# A minibinder series against an NTR domain-containing protein

The binder covers a patch of β-strands and neighbouring loops on an NTR domain-containing protein from Percomorphaceae. This surface mixes hydrophobic side chains with polar and charged ones.

Target sequence: MFFSNIAVNGIVHDIDVLRRGIRLITLMVSSDGFYKMSRLYVTPDSFFFKVRLLVLDTYKCSKPCPDIKLGTRYIIMGQIYHRRRHLPSDLLNLLGGKLKPGDGILRSNSYVKRYNKRRHQKALEATRSRCR

Starting design, an 81-residue helical minibinder: SIYDIIRMMSKKDREEAREIVLSKVKAGKSSAQIMDAVGISIHRALGMDPQEILFAFVNFGIAVKRGEASIDDVLKVLGEN

Co-folded model of the target and the binder:
């Protein structure tokens, strides 16, 4: 099952280009910047979190692939990496252990948009139940 | 910048933050752990939410990676009169 389990906003702190179409990015995310995430890999009592994301750009994007720039803030929704069965063995070798369970994977259809307040509000509403 | 935000803190609050930072440096904590403590100190002193200071922290972290800044720079500003 591969439902989206991470939805965050954060600033790109690092971009590591592993090869053509494969990037490992690190977001810096404040404690109030998580819309949805697995709790398996988060400890309490921190203000800032590094969120690693493996970006698997396809060669045939139906539109331009998202431009991800160092120092820019994005709203990102992706899949949680659980273990080996999500990725081919040659990709796991390329990663050299840099991707751990609980990190994210972004594909060509993953939501990646520059942050603004309207998108932020929509993300909050989409990921929360409002019972009254 | 992170330095401008720190300068908005009172002298008392900066000295308290400085002591926390020095303690963590002595304990061998990472730069990330030390800056997390700085963020908490800023929140307590100024009421700034983590998202409000995030850009300043990321910019500082990038400068550290480039060899253009260090925790010593933060300690210096925390210790200003």
């Amino acid at each position: 099952m591969f439902f989206s389990n991470i939805a965050v906003n954060g600033i790109v702190h690092d971009i590591d280009v592993l090869r053509r179409g494969i990037r490992l990015i690190t977001l810096m995310v404040s404690s109030d910047g998580f819309y949805k995430m697995s709790r398996l890999y988060v400890t309490p009592d921190s203000f800032f979190f590094k969120v690693r994301l493996l970006v698997l750009d396809t060669y045939k994007c139906s539109k331009p692939c998202p431009d991800i720039k160092l120092g820019t803030r994005y709203i990102i929704m992706g899949q949680i990496y659980h273990r080996r069965r999500h990725l081919p063995s040659d990709l796991l070798n390329l990663l050299g252990g840099k991707l751990k369970p609980g990190d994210g994977i972004l594909r060509s259809n993953s939501y990646v948009k520059r942050y603004n307040k309207r998108r932020h509000q929509k993300a909050l509403e989409a990921t929360r139940s409002r019972c009254r | 910048s992170i330095y401008d935000i720190i300068r908005m803190m009172s002298k008392k609050d900066r000295e308290e933050a400085r002591e926390i930072v020095l303690s963590k440096v002595k304990a061998g904590k990472s730069s990330a752990q030390i800056m997390d403590a700085v963020g908490i100190s800023i929140h307590r002193a100024l009421g700034m939410d983590p998202q409000e200071i995030l850009f300043a922290f990321v910019n500082f972290g990038i400068a550290v990676k480039r060899g253009e800044a260090s925790i010593d720079d933060v300690l210096k500003v925390l210790g200003e009169n």

All structures and binding outcomes here are computed, and none is measured. Each variant is built on the best design so far and compared with it, and its mutations carry forward only if it ranks higher.

## L54M

The L54M variant is predicted to perform worse against the target than the starting design. Methionine replaces a branched leucine in binder helix 4 with a longer, more flexible chain. Neither design has a reliable placement on the target, so contacts cannot explain the difference.

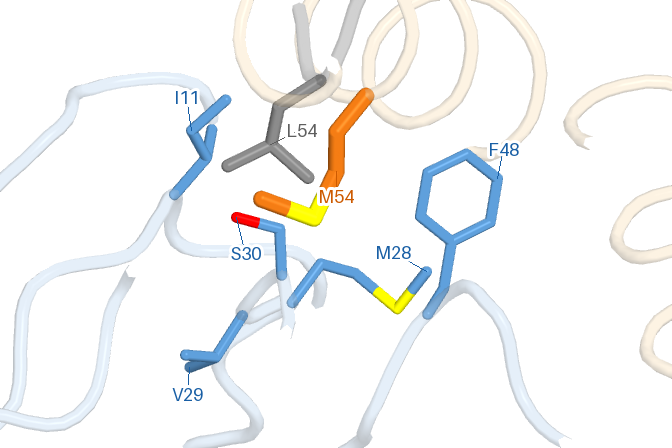
L54M is shown with the old side chain in gray, the new one in orange, and target I11, M28 and F48 in blue. Dashes in these pictures mark polar contacts in a single prediction; the text goes by what most predictions agree on, which may be fewer bonds.

## V58M

The predicted affinity of V58M comes out behind that of the start. This helix 4 position stays hydrophobic and gains reach, but the binder's pose remains uncertain.

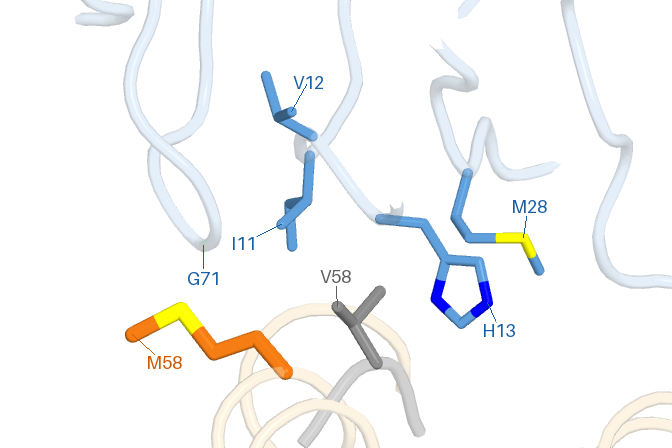
V58M is shown with target I11, H13 and M28.

## H43M and I53Y

With H43M and I53Y, the modelled complex weakens. Helix 3 loses a polar ring and helix 4 gains a bulky aromatic one. There are no dependable contacts to read, and the two effects cannot be separated.

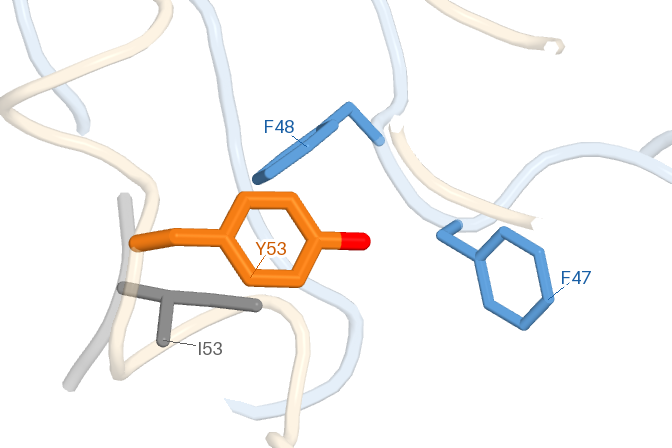
I53Y is shown with target F47 and F48.

## H43E and Q51N

In the H43E and Q51N mutant, predicted binding is diminished. The pair puts a negative charge on helix 3 and shortens an amide side chain on helix 4. The pose is still unresolved, leaving the cause open.

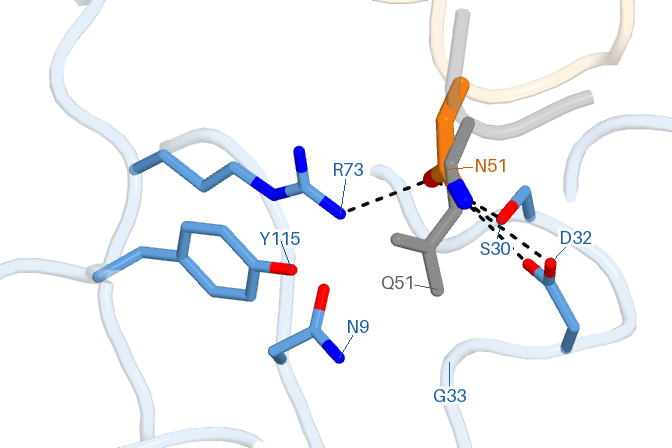
Q51N is shown with target S30, D32 and R73.

## D49Y and P50L

Following D49Y and P50L, the target is expected to be bound less well than by the start. A binder loop trades an acid for an aromatic ring, and the beginning of helix 4 loses its rigid proline. The added hydrophobic surface brings no defined binding mode.

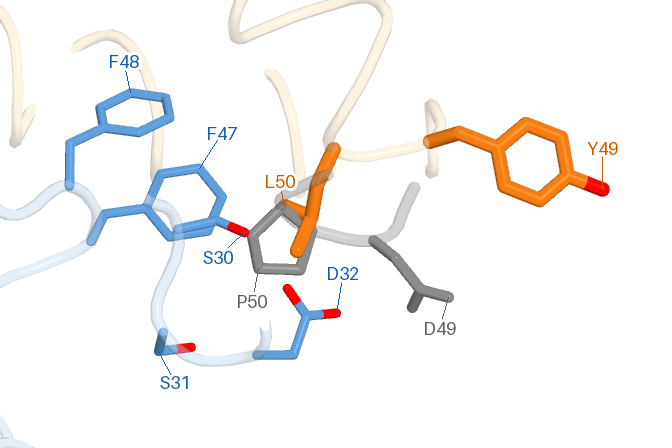
D49Y and P50L are shown with target S31, D32 and F47.

## L54S

After L54S, the binder is predicted to hold the target less tightly. Serine removes most of the hydrophobic bulk at this helix 4 position, though the placement is too uncertain to identify a lost contact.

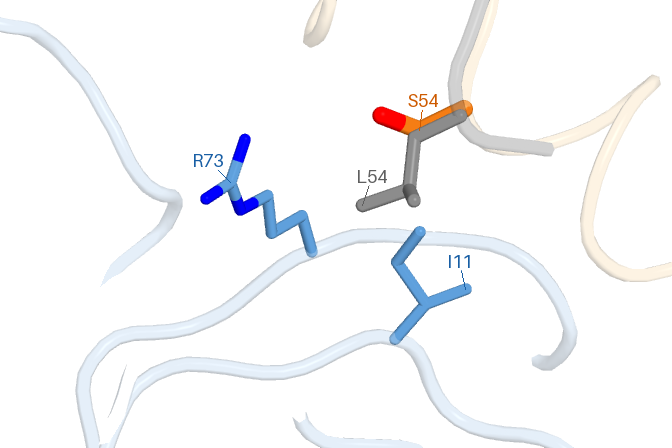
L54S is shown with target I11 and R73, with the old binder laid onto the new pose.

## H43I and F55M

Against the target, the variant with H43I and F55M performs worse than the start in the prediction. Rings on helices 3 and 4 give way to nonaromatic hydrophobic chains. The pose stays unsettled, and neither mutation can be blamed alone.

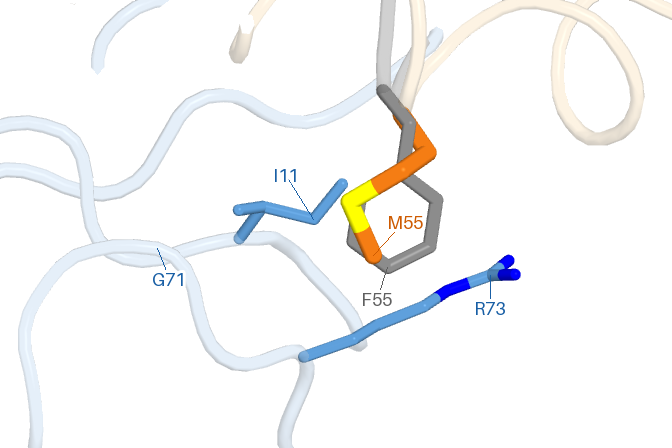
F55M is shown with target I11, G71 and R73.

## V58Y

The computed affinity of V58Y falls behind that of the start. Like methionine, tyrosine is larger than valine, so this helix 4 position may have limited room. No reliable contacts are available to confirm that.

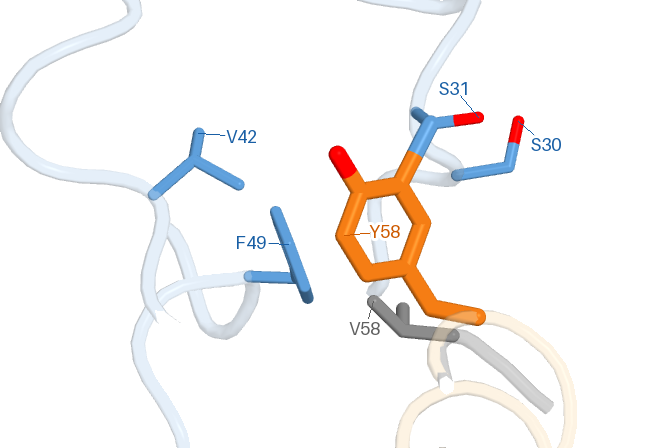
V58Y is shown with target S30, S31, V42 and F49, with the old binder laid onto the new pose.

## K65Y

Owing to K65Y, the predicted complex weakens. A neutral aromatic replaces a positive charge late in helix 4, again without a pose that could explain the result. The start remains the best design so far.

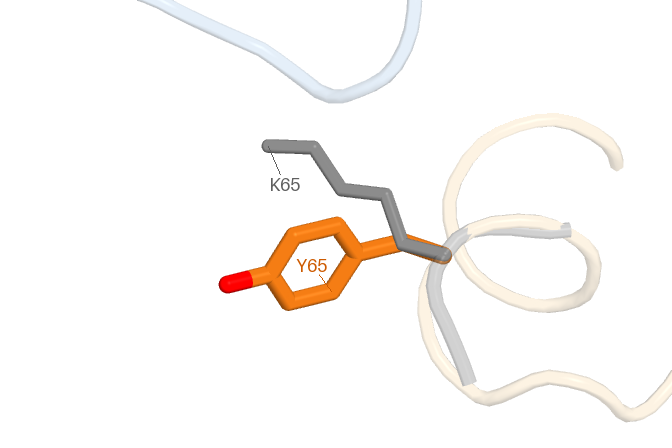
K65Y is shown with the old binder laid onto the new pose and no target residue close enough to draw.

## F55Q

In mutant F55Q, predicted binding is greatly enhanced, and this becomes the best design so far. The binder now takes a well-defined pose. From helix 4, Q55 rests against target I11 and hydrogen-bonds to the backbone of target G71.

Glutamine has methylene groups that can pack and an amide tip that can satisfy an exposed backbone group. Phenylalanine cannot supply that hydrogen bond, and its ring may crowd the site, which would account for the large gain.

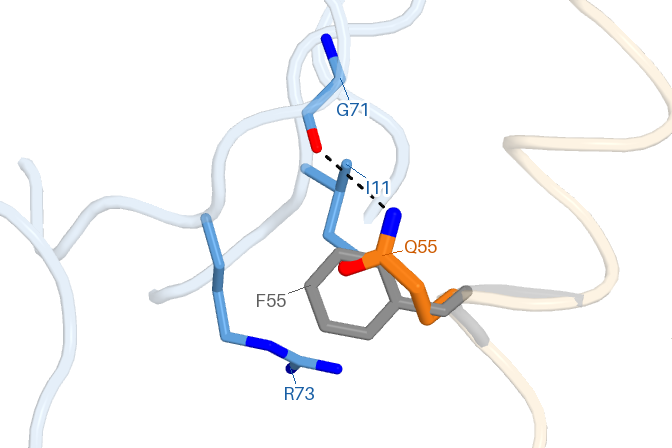
F55Q is shown with target I11, G71 and R73.

## Q55M and R66K

Following Q55M and R66K, both in helix 4, the target is predicted to be bound less well than by the F55Q design. M55 still lies against target I11 but loses the hydrogen bond to G71. Binder R66 only grazes target L70, and K66 makes no lasting contact. The missing hydrogen bond is the likelier cause, although this pair does not isolate it.

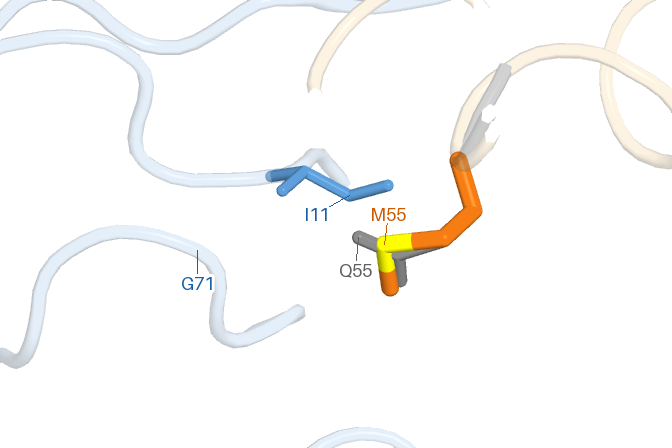
Q55M is shown with target I11 and G71.

## L54I

With L54I, the binder is expected to bind far less tightly than the best design so far. L54 nestles among target I11, M28 and F48, whereas the isoleucine variant has no reliable pose at all. The two residues are isomers, but isoleucine branches next to the backbone and leucine one carbon farther out. Since methionine and serine also rank lower on the starting design, this patch appears to need leucine's shape as well as its hydrophobicity.

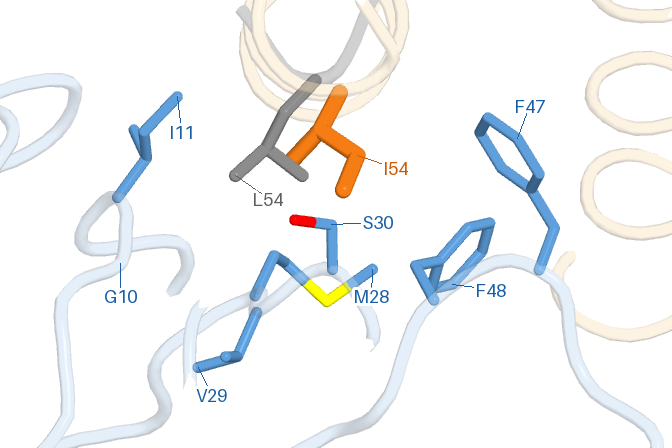
L54I is shown with target I11, M28 and F48.

## I62L

The I62L variant is predicted to perform on par with the best design so far. At this helix 4 position, isoleucine touches target L70, while leucine leans on target H13. One packing contact seems to substitute for the other, so branching matters less here than at binder position 54. I62 is kept.

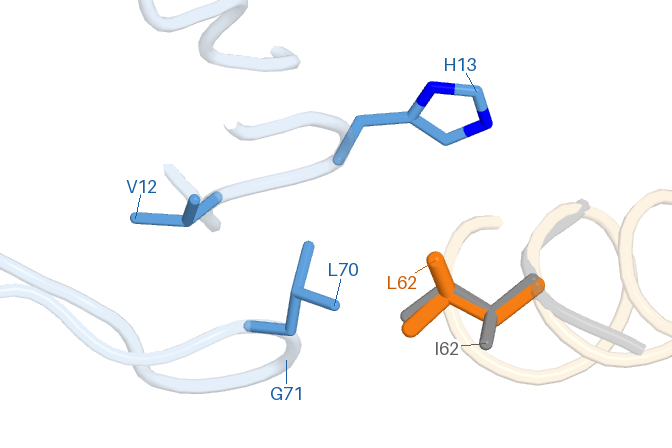
I62L is shown with target H13 and L70.

## Q55S

The modelled affinity of Q55S comes out behind that of the F55Q design. Serine only brushes target I11 and makes no hydrogen bond to G71. The backbone of binder Q51 also loses its hydrogen bond to target R73. Polarity alone seems insufficient at position 55: serine lacks glutamine's reach, much as methionine lacks its amide.

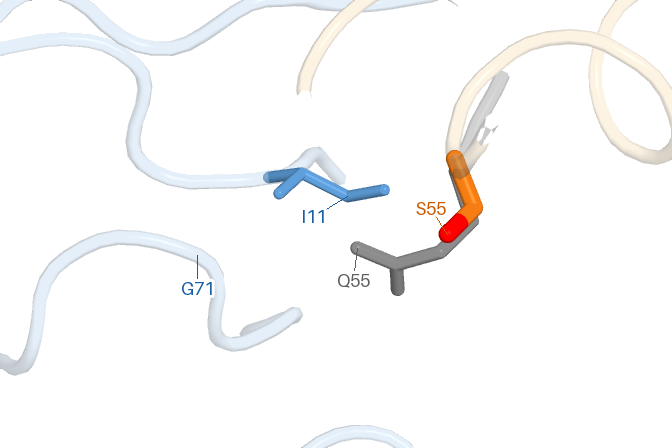
Q55S is shown with target I11 and G71.

## I40K and P50K

Owing to I40K and P50K together, the predicted complex strengthens, and both join F55Q in the best design so far. On helix 3, I40 contacts only target F47. K40 keeps that contact, extends along target S46 and hydrogen-bonds to the backbone of target D45. On helix 4, P50 sits against target D32 and F47, while the new lysine keeps F47 and hydrogen-bonds to target S31.

Binder Q51 rearranges too. It gains a hydrogen bond to target S30 and packing against R73, and gives up its contacts with D32 and its backbone hydrogen bond to R73. Lysine plausibly suits these target loops because its hydrocarbon stem can cover an aromatic ring while its amine reaches polar groups. Each mutation's share of the gain is unknown.

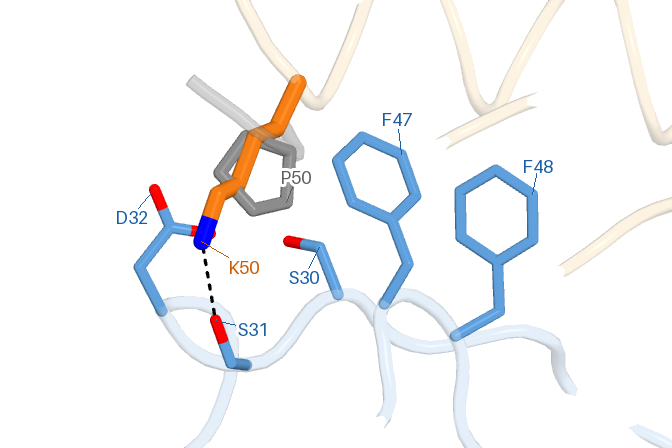
P50K is shown with target S30, S31, D32 and F47.

## K40N

In mutant K40N, computed binding is diminished, so K40 stays. Asparagine preserves the hydrogen bond to the target D45 backbone and the contact with F47, but no longer packs against S46. Its shorter chain probably covers this loop less well. It also removes a positive charge near the acidic D45.

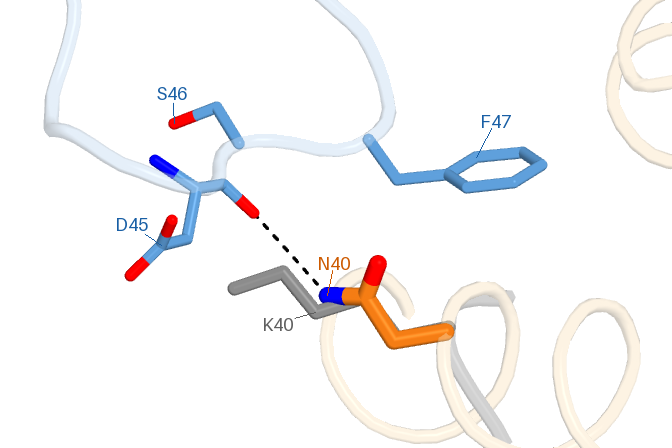
K40N is shown with target D45, S46 and F47.

## F57I

Following F57I, the target is predicted to be bound better than by the best design so far, and the mutation carries forward. On helix 4, F57 meets only target F48, whereas I57 meets both F47 and F48. Binder D36 also gains packing against target F48, while binder K40 loses its contact with target S46. The smaller side chain may let the target's aromatic pair settle more closely against helices 3 and 4.

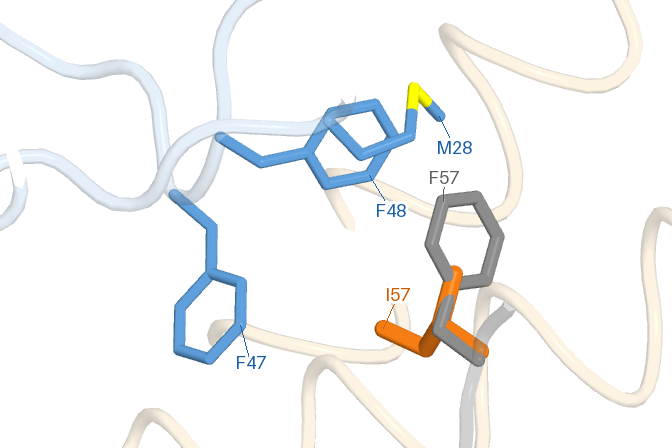
F57I is shown with target M28, F47 and F48.

## K40W

After K40W, the binder is expected to bind about as tightly as the best design so far. In that design, K40 hydrogen-bonds to the target D45 backbone, forms a salt bridge with its side chain and lies against F47. Tryptophan keeps the hydrogen bond and spreads over target D45, S46 and F47, but the salt bridge goes, as does the contact between binder H43 and target F47. Broader packing seems to offset these losses, suggesting that a large side chain can do without the charge. K40 is retained.

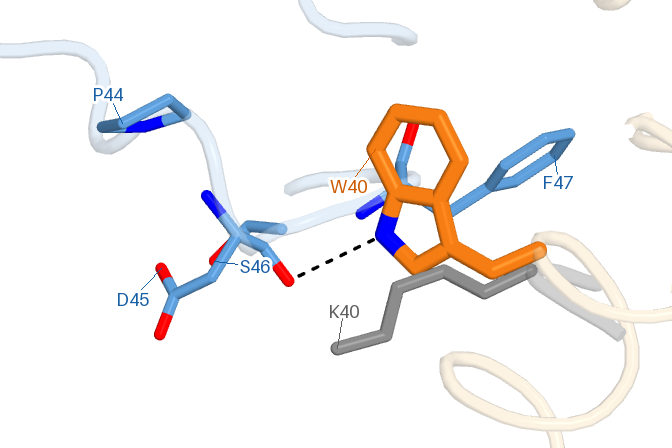
K40W is shown with target D45, S46 and F47.

## The final design and what the target favors

The best design overall carries I40K, P50K, F55Q and F57I. It is predicted to bind far better than the start, with a confidently modelled interface.

Final sequence: SIYDIIRMMSKKDREEAREIVLSKVKAGKSSAQIMDAVGKSIHRALGMDKQEILQAIVNFGIAVKRGEASIDDVLKVLGEN

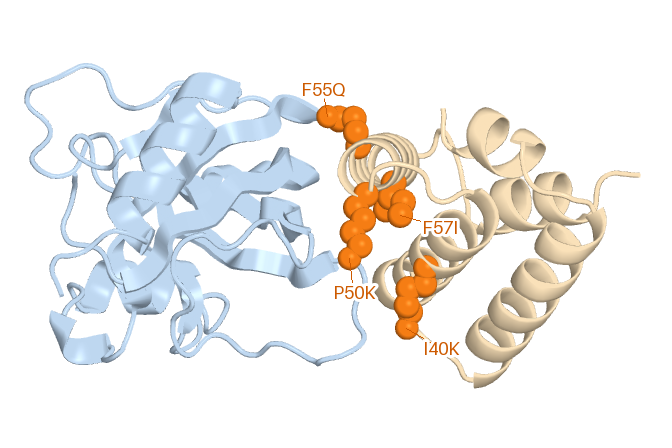
The final complex is shown with the target in pale blue, the binder in pale orange, and side chains that differ from the start as orange spheres.

Along the target's strands, the predictions favor closely fitted hydrophobic side chains on helix 4. Binder L54 sits among target I11, M28, V29, S30 and F48, and binder V58 meets target I11, H13 and M28. Position 62 accepts isoleucine or leucine. Beside this core, they favor polar residues with enough reach, above all binder Q55, which spans target I11 and the G71 backbone. In the final model, binder Q51 also hydrogen-bonds to target S30 and R73, and binder K65 forms a salt bridge with target D14.

At the target's F47 and F48, the predictions favor a compact isoleucine at binder position 57 over phenylalanine. Binder H43 and I53 add packing on F47, and binder D36 hydrogen-bonds to the backbone of both phenylalanines. Long side chains with hydrogen-bond donors complete the rim: lysine or tryptophan at binder position 40 and lysine at 50, the latter tested only alongside I40K.

The predictions argue against reshaping L54, even to its isomer, against a ring or a short side chain at 55, and against shortening K40 to asparagine. Enlarging V58 or replacing K65 with tyrosine is also disfavored, though those comparisons come from designs with uncertain poses.